The target, a redoxin domain-containing protein from Bacteroidota: MNTQQKAIPKSQAPALEVKLLNGDTWSLKKQNPDFFTMVIFYRGLHCPLFKKYLEKLNEIQGDLEFKGVNVIAISMDPEVRARKSKMDWNIENVNLGCEMDAETAAKWGLYLSESISPSETPLFSEPGLFLVKPDNELYYANVSSNPWGRPFLPSFVQLMDFLKSSNYPARGEVVQL

The starting minibinder, 77 residues long: MDVYVKEFIQALEELEDMSAEDVVRRLKFAYNNLVKYGKPTDEKVKKAIEAAKAAIEYVEEHGDAKKALELAKKLLQ

Structure prediction before any mutation:
Amino acid sequence: MNTQQKAIPKSQAPALEVKLLNGDTWSLKKQNPDFFTMVIFYRGLHCPLFKKYLEKLNEIQGDLEFKGVNVIAISMDPEVRARKSKMDWNIENVNLGCEMDAETAAKWGLYLSESISPSETPLFSEPGLFLVKPDNELYYANVSSNPWGRPFLPSFVQLMDFLKSSNYPARGEVVQL
Amino acid sequence: MDVYVKEFIQALEELEDMSAEDVVRRLKFAYNNLVKYGKPTDEKVKKAIEAAKAAIEYVEEHGDAKKALELAKKLLQ
């Protein structure tokens, strides 16, 4: 039936396993970052706004990694479309996960859209950005129903030292009633 | 039309001129979505499942991706 839990801060992140372009399965729970795993859910090959967004990620991913943040960008795209993004968007440093199914997207609280143009896939997830701690506790959650107003990635680089030194807690944890 | 049938149709169009290996992987992705999420009483969904399975088996048996895609399109009619 329906999911009984969403990606709520301070709770355990929902299961997330996706296909990498080398054929391996990537699993969130098996990640052991020094600080966070950053999971970026993007719309897919059809969206030029995410081309630009992931180009920016490609530029700053080393800075995030230096701060202990490992990053993956995930879509519902079939592998062939994700490969085309990797090749055409000049994002060689970005780790892409693909073939996320609709059930997983729902467990993470992502919005789903049907296509409105020939270039779009018939069904795809709208944006999300999450930070997950090494113990699989969800720290940060941002979801949007559309491609505009996405979190500004460079600000995360600048904030990591503050978050570490202040031990700032996850917020947004209240879900009942 | 069921969104997973639309996805299968898009796959058939995108797979022209691709390797047998790529065709099988993409068709298996579409097949799994149809079986798991397609509306089970929808006749187009039933046809798409049958078409995807037949095409996958054809490529695995014969290695001829082009004919497999033609078979799938015919069965989906």
């Amino acid at each position: 039936m329906n999911t009984q839990q969403k990606a709520i801060p301070k709770s355990q992140a929902p299961a997330l396993e996706v296909k990498l372009l080398n054929g391996d399965t990537w699993s969130l729970k098996k990640q052991n970052p020094d600080f966070f795993t950053m999971v970026i859910f993007y719309r897919g090959l059809h969206c030029p706004l995410f081309k630009k967004y992931l180009e920016k990620l490609n530029e700053i991913q080393g800075d995030l990694e230096f701060k202990g943040v490992n990053v993956i960008a995930i879509s519902m795209d079939p592998e062939v479309r994700a490969r085309k993004s990797k090749m055409d968007w000049n994002i060689e440093n970005v780790n892409l996960g693909c073939e996320m199914d609709a059930e997983t997207a729902a467990k993470w609280g992502l919005y789903l859209s049907e296509s409105i143009s020939p270039s779009e896939t018939p069904l795809f997830s709208e944006p999300g950005l999450f930070l997950v701690k090494p113990d699989n506790e969800l720290y940060y959650a941002n979801v949007s129903s559309n491609p505009w107003g996405r979190p500004f990635l460079p600000s995360f680089v600048q904030l990591m030292d503050f978050l570490k030194s202040s031990n700032y807690p996850a917020r947004g944890e209240v879900v009942q009633l | 039309m069921d969104v997973y049938v639309k996805e299968f149709i898009q796959a058939l169009e995108e797979l022209e001129d691709m390797s047998a290996e790529d065709v099988v992987r993409r068709l298996k992705f579409a097949y799994n979505n149809l079986v798991k999420y397609g509306k089970p009483t929808d006749e187009k969904v039933k046809k798409a499942i049958e078409a995807a399975k037949a095409a996958i088996e054809y490529v695995e048996e014969h290695g001829d991706a082009k004919k497999a895609l033609e078979l799938a399109k015919k069965l989906l009619q």

The site is mostly loops, with some helix and strand. It spans target residues Met76 to Arg83, Glu99 to Glu103 and Glu114 to Leu123, mixing charged and nonpolar side chains. Every structure and binding outcome here is a computational prediction, not a measurement. Each variant is compared with the parent sequence, the best design so far.

Should I expect R26Y and E61K to boost binding?

No, expect a decline. The swaps put an aromatic ring on binder helix 2 and reverse a charge on helix 3. Neither design can be placed reliably on the target, so the comparison is uncertain and contacts cannot explain it. The parent sequence stays.

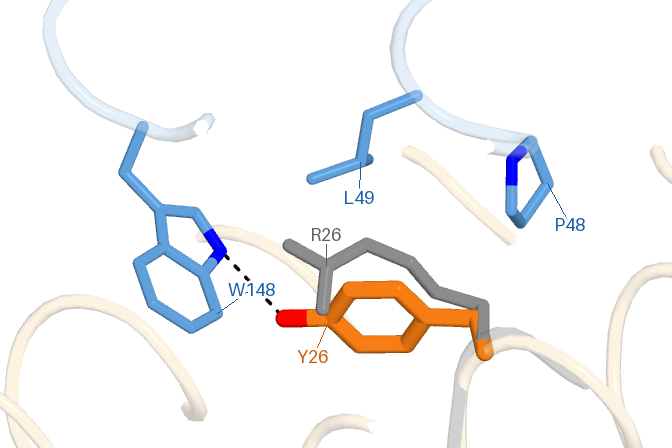
R26Y near target Pro48, Leu49 and Trp148, with the old binder laid onto the new pose, the old side chain gray, the new orange and target residues blue. Each close-up shows one of several predicted models, with close polar atoms joined by dashes; only those that persist from model to model count as bonds in the text.

Judge the K6R, D17G and K44M variant: does binding drop?

No, predicted binding climbs, and all three swaps are kept. A well-defined pose appears, in which Arg6 on helix 1 forms a salt bridge with target Glu114 and rests against target Pro122. Arginine's broad, flat charged group suits both roles. Gly17 in a loop and Met44 on helix 3 make no lasting target contact, but may share the credit.

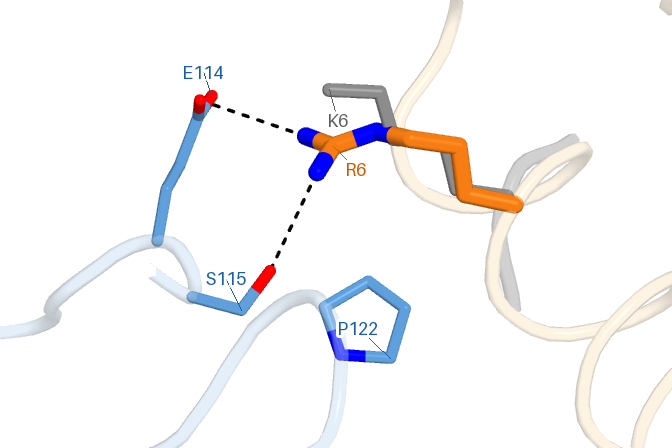
K6R with target Glu114, Ser115 and Pro122.

Do E7Q, M18L and R26Y confer improved recognition of the target?

No, predicted recognition worsens sharply, and the swaps are dropped. In the parent sequence, Glu7 lies against target Pro122, Met18 against target Val80 and Arg26 against target Pro78. With all three changed, the pose becomes uncertain, and no single swap can be blamed.

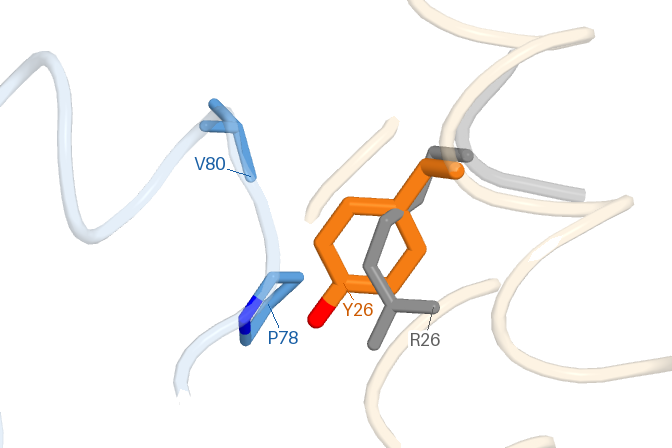
R26Y with target Pro78 and Val80.

Should I expect R6W and R26S to boost binding?

No, expect a steep decline, so the parent sequence stands. Tryptophan cannot replace Arg6's salt bridge to target Glu114, and serine is probably too short to cover target Pro78 as Arg26 does. Either loss could explain why no reliable pose remains.

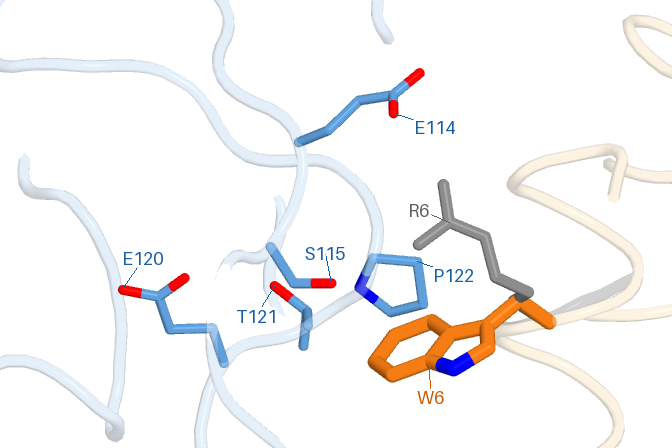
R6W laid onto the earlier pose, with target Glu114, Ser115 and Pro122.

Judge the E7Q, R26Y and K73R variant: does binding drop?

No, it is predicted to climb, and this becomes the parent sequence. Gln7 keeps Glu7's contact with target Pro122. Tyr26 covers target Val80 as well as Pro78, plausibly because a ring suits this nonpolar patch. Position 73 on helix 4 stays off the interface. The earlier variant with E7Q and R26Y carries M18L instead of K73R, so the accompanying swap matters greatly.

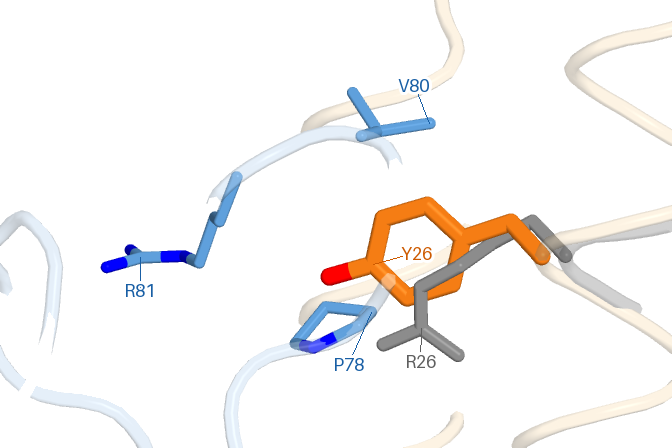
R26Y with target Pro78, Val80 and Arg81.

Do Q10S, R25H and Y37M improve recognition?

No, modelled recognition is far worse, the pose is uncertain, and none is kept. In the parent sequence, Gln10 hydrogen-bonds to the backbone of target Glu120. On helix 2, Arg25 pairs with target Glu79, despite the target's positive Lys19 and Arg83 nearby, and Tyr37 hydrogen-bonds to target Asp101 and the Glu103 backbone. The replacements offer less reach, less charge and no hydroxyl, respectively, which probably undoes these links.

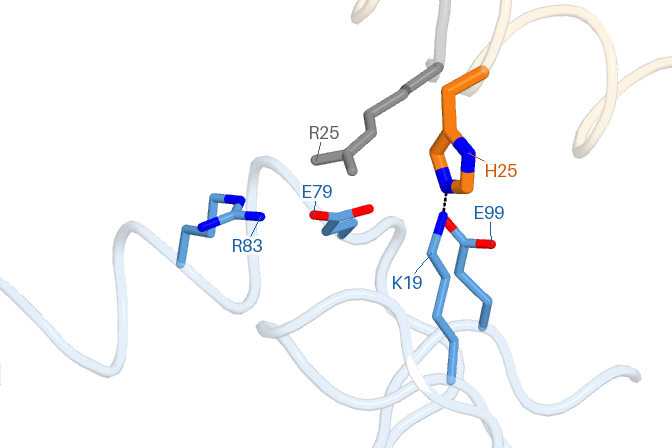
R25H with target Lys19, Glu79, Arg83 and Glu99.

Should I expect a boost from R6F, E14L and R25A?

No, expect a large decline, leaving the parent sequence unchanged. Binder Arg6, Glu14 and Arg25 form salt bridges with target Glu114, Arg81 and Glu79, respectively. Nonpolar replacements can make none of them, a likely reason the variant finds no dependable placement.

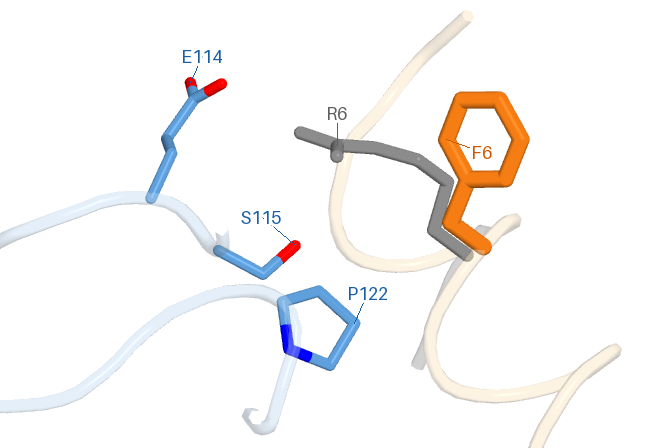
R6F laid onto the earlier pose, with target Glu114, Ser115 and Pro122.

Judge the M18A and V24I variant: does binding drop?

No, computed binding climbs, and both swaps carry forward. Ala18 gives up the loop's contact with target Val80, while position 24 on helix 2 has no steady contact before or after. Elsewhere, binder Glu14 gains packing against target Arg81, and binder Tyr37 loses packing against target Asp101. These shifts do not clearly explain the gain.

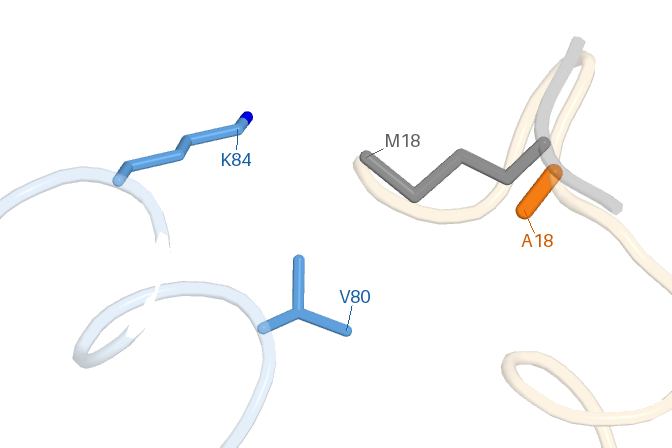
M18A with target Val80 and Lys84.

Do A18L and E61K confer improved recognition?

No, predicted recognition worsens greatly, and the pair is set aside. Neither Ala18 nor Glu61 engages the target in the parent sequence, so lost contacts do not explain why the pose becomes unreliable.

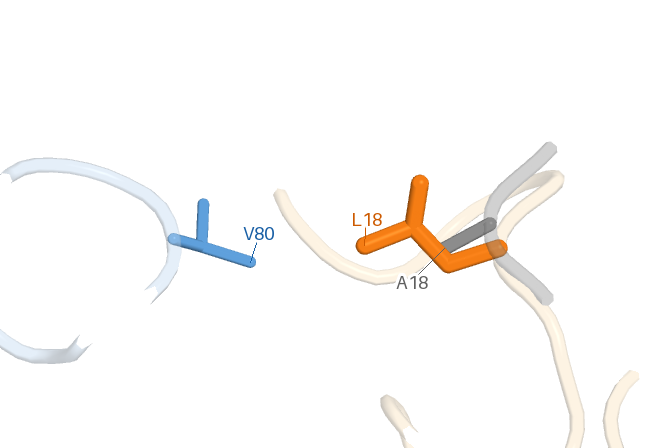
A18L with target Val80.

Should I expect A18L and V59A to boost binding?

No, expect a severe decline and an uncertain pose, so neither is kept. Like Ala18, Val59 on helix 3 makes no lasting target contact. Leu18 recurs in these setbacks and may suit the loop poorly in this sequence context, though it is not tested alone.

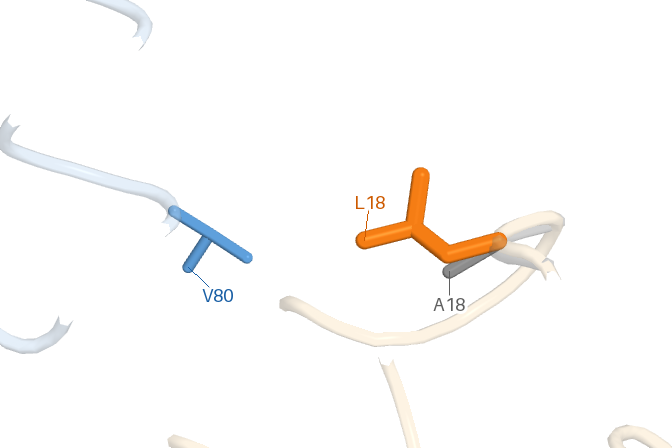
A18L beside target Val80.

Judge the Q7H, E14N and Y26F variant: does binding drop?

Yes, predicted binding drops steeply, and the parent sequence stays. Histidine replaces the glutamine lying against target Pro122, asparagine lacks the charge to pair with target Arg81, and phenylalanine removes the hydroxyl from the ring covering target Pro78 and Val80. The lost salt bridge may be why no clear pose survives, but the effects cannot be separated.

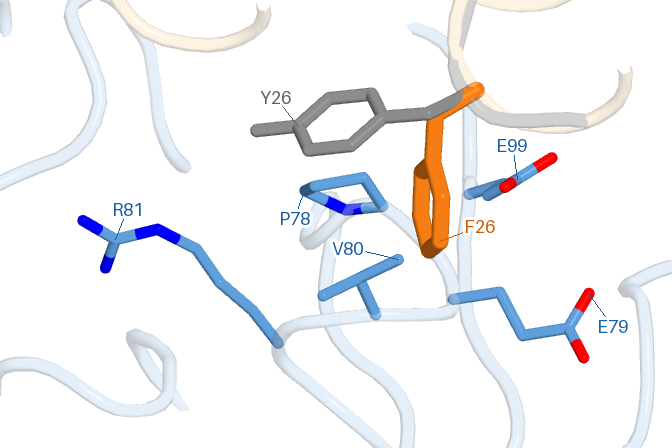
Y26F laid onto the earlier pose, with target Pro78, Val80 and Arg81.

Do R6T, Y26M and F29L improve recognition?

No, computed recognition is much worse, and the swaps are discarded. Threonine is short and neutral, whereas Arg6 pairs with target Glu114, hydrogen-bonds to target Ser115 and touches target Pro122. Helix 2 also loses two rings, Tyr26 over target Pro78 and Val80, and Phe29 over target Pro78 and Glu99. Aromatic faces fit well against proline, so their removal may help unsettle the pose.

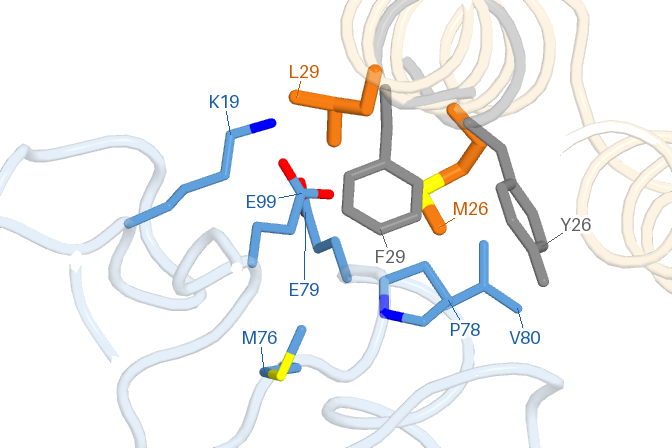
F29L and Y26M laid onto the earlier pose, with target Pro78, Val80 and Glu99.

Should I expect F8V and E13K to boost binding?

Yes, a boost is predicted, and both join the parent sequence. Neither helix 1 position holds a target contact before or after. Binder Val3 shifts from target Pro122 to Glu114, and binder Glu14 loses packing against target Arg81. The helix may settle differently, but the contacts give no clear explanation.

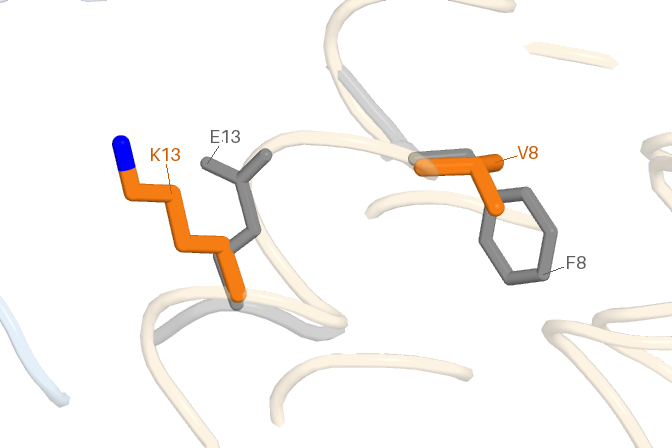
F8V and E13K, with no target residue close enough to draw.

Judge A18L and E61K on this parent sequence: does binding drop?

No, modelled binding climbs, and both are kept. Unlike Ala18, Leu18 just grazes target Val80, while position 61 stays off the interface. Binder Asp22 gains a salt bridge with target Arg83, which may account for the improvement. Only F8V and E13K distinguish this variant from the earlier one with the same pair, so swaps without target contacts can reverse the effect of others.

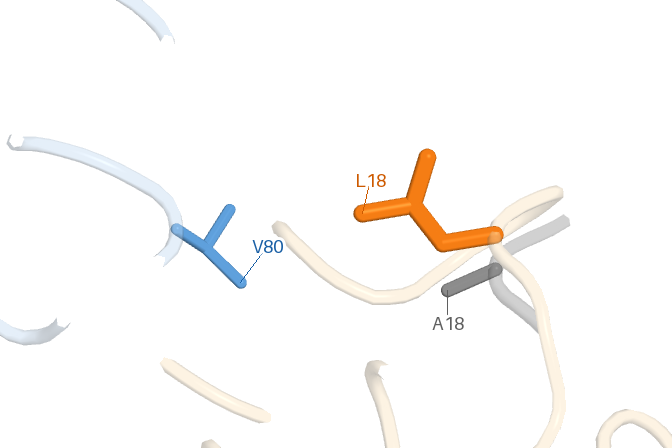
A18L next to target Val80.

Do E14I, D22K and F29S confer improved recognition?

No, predicted recognition worsens sharply, with no trustworthy pose, and none is kept. Ile14 cannot form Glu14's salt bridge with target Arg81. Asp22 touches target Val80 and pairs with target Arg83, which lysine would probably repel. Ser29 lacks the ring that covers target Pro78 and Glu99.

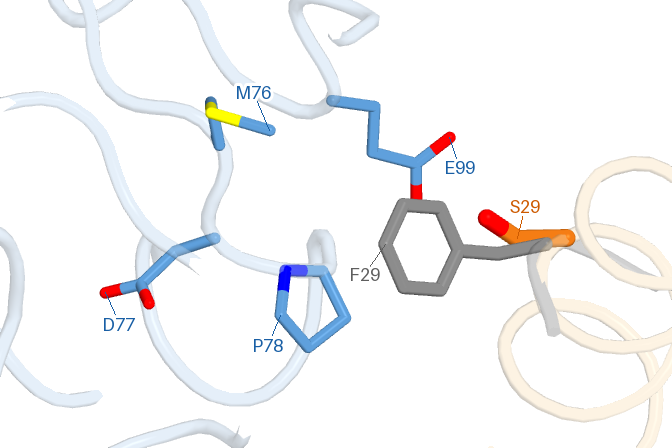
F29S laid onto the earlier pose, with target Met76, Asp77, Pro78 and Glu99.

Which design comes out best overall?

It carries K6R, E7Q, F8V, E13K, D17G, M18L, V24I, R26Y, K44M, E61K and K73R. Its interface is confidently modelled, and it is predicted to bind far better than the start: MDVYVRQVIQALKELEGLSAEDVIRYLKFAYNNLVKYGKPTDEMVKKAIEAAKAAIEYVEKHGDAKKALELARKLLQ

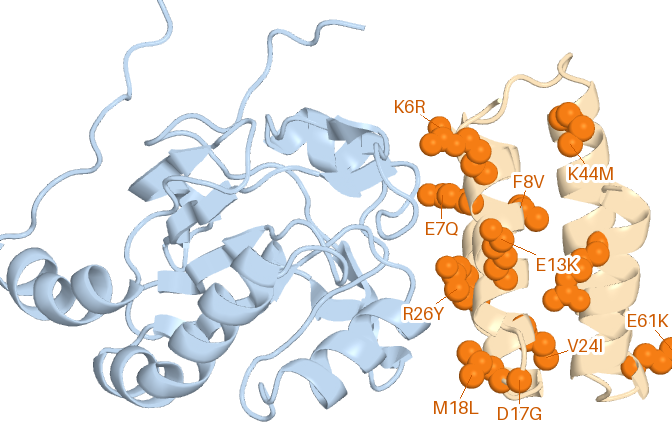
The final complex, with the target pale blue, the binder pale orange and side chains that differ from the start as orange spheres.

What does this target want from a binder?

The predictions favor two helices that cover the target's prolines and pair with the surrounding charges. On helix 1, they favor arginine at position 6 for target Glu114, Ser115 and Pro122, glutamine at 10 for the target's Glu120 backbone, and glutamate at 14 for target Arg81. Binder Val3 and Tyr4 rest against target Leu123, and binder Gln7 against target Pro122.

On helix 2, they favor aromatic Tyr26 and Phe29 around target Pro78, acidic Asp22 opposite target Arg83, and basic Arg25 opposite target Glu79. Binder Lys36 and Tyr37 supply salt bridges and hydrogen bonds to target Asp101 and Glu103.

The predictions disfavor neutralizing or reversing the paired charges, shortening the hydrogen-bonding side chains and removing the rings, although all this evidence comes from combined swaps. Positions at or beyond the interface's edge, such as binder residue 18, are best judged afresh in each parent sequence.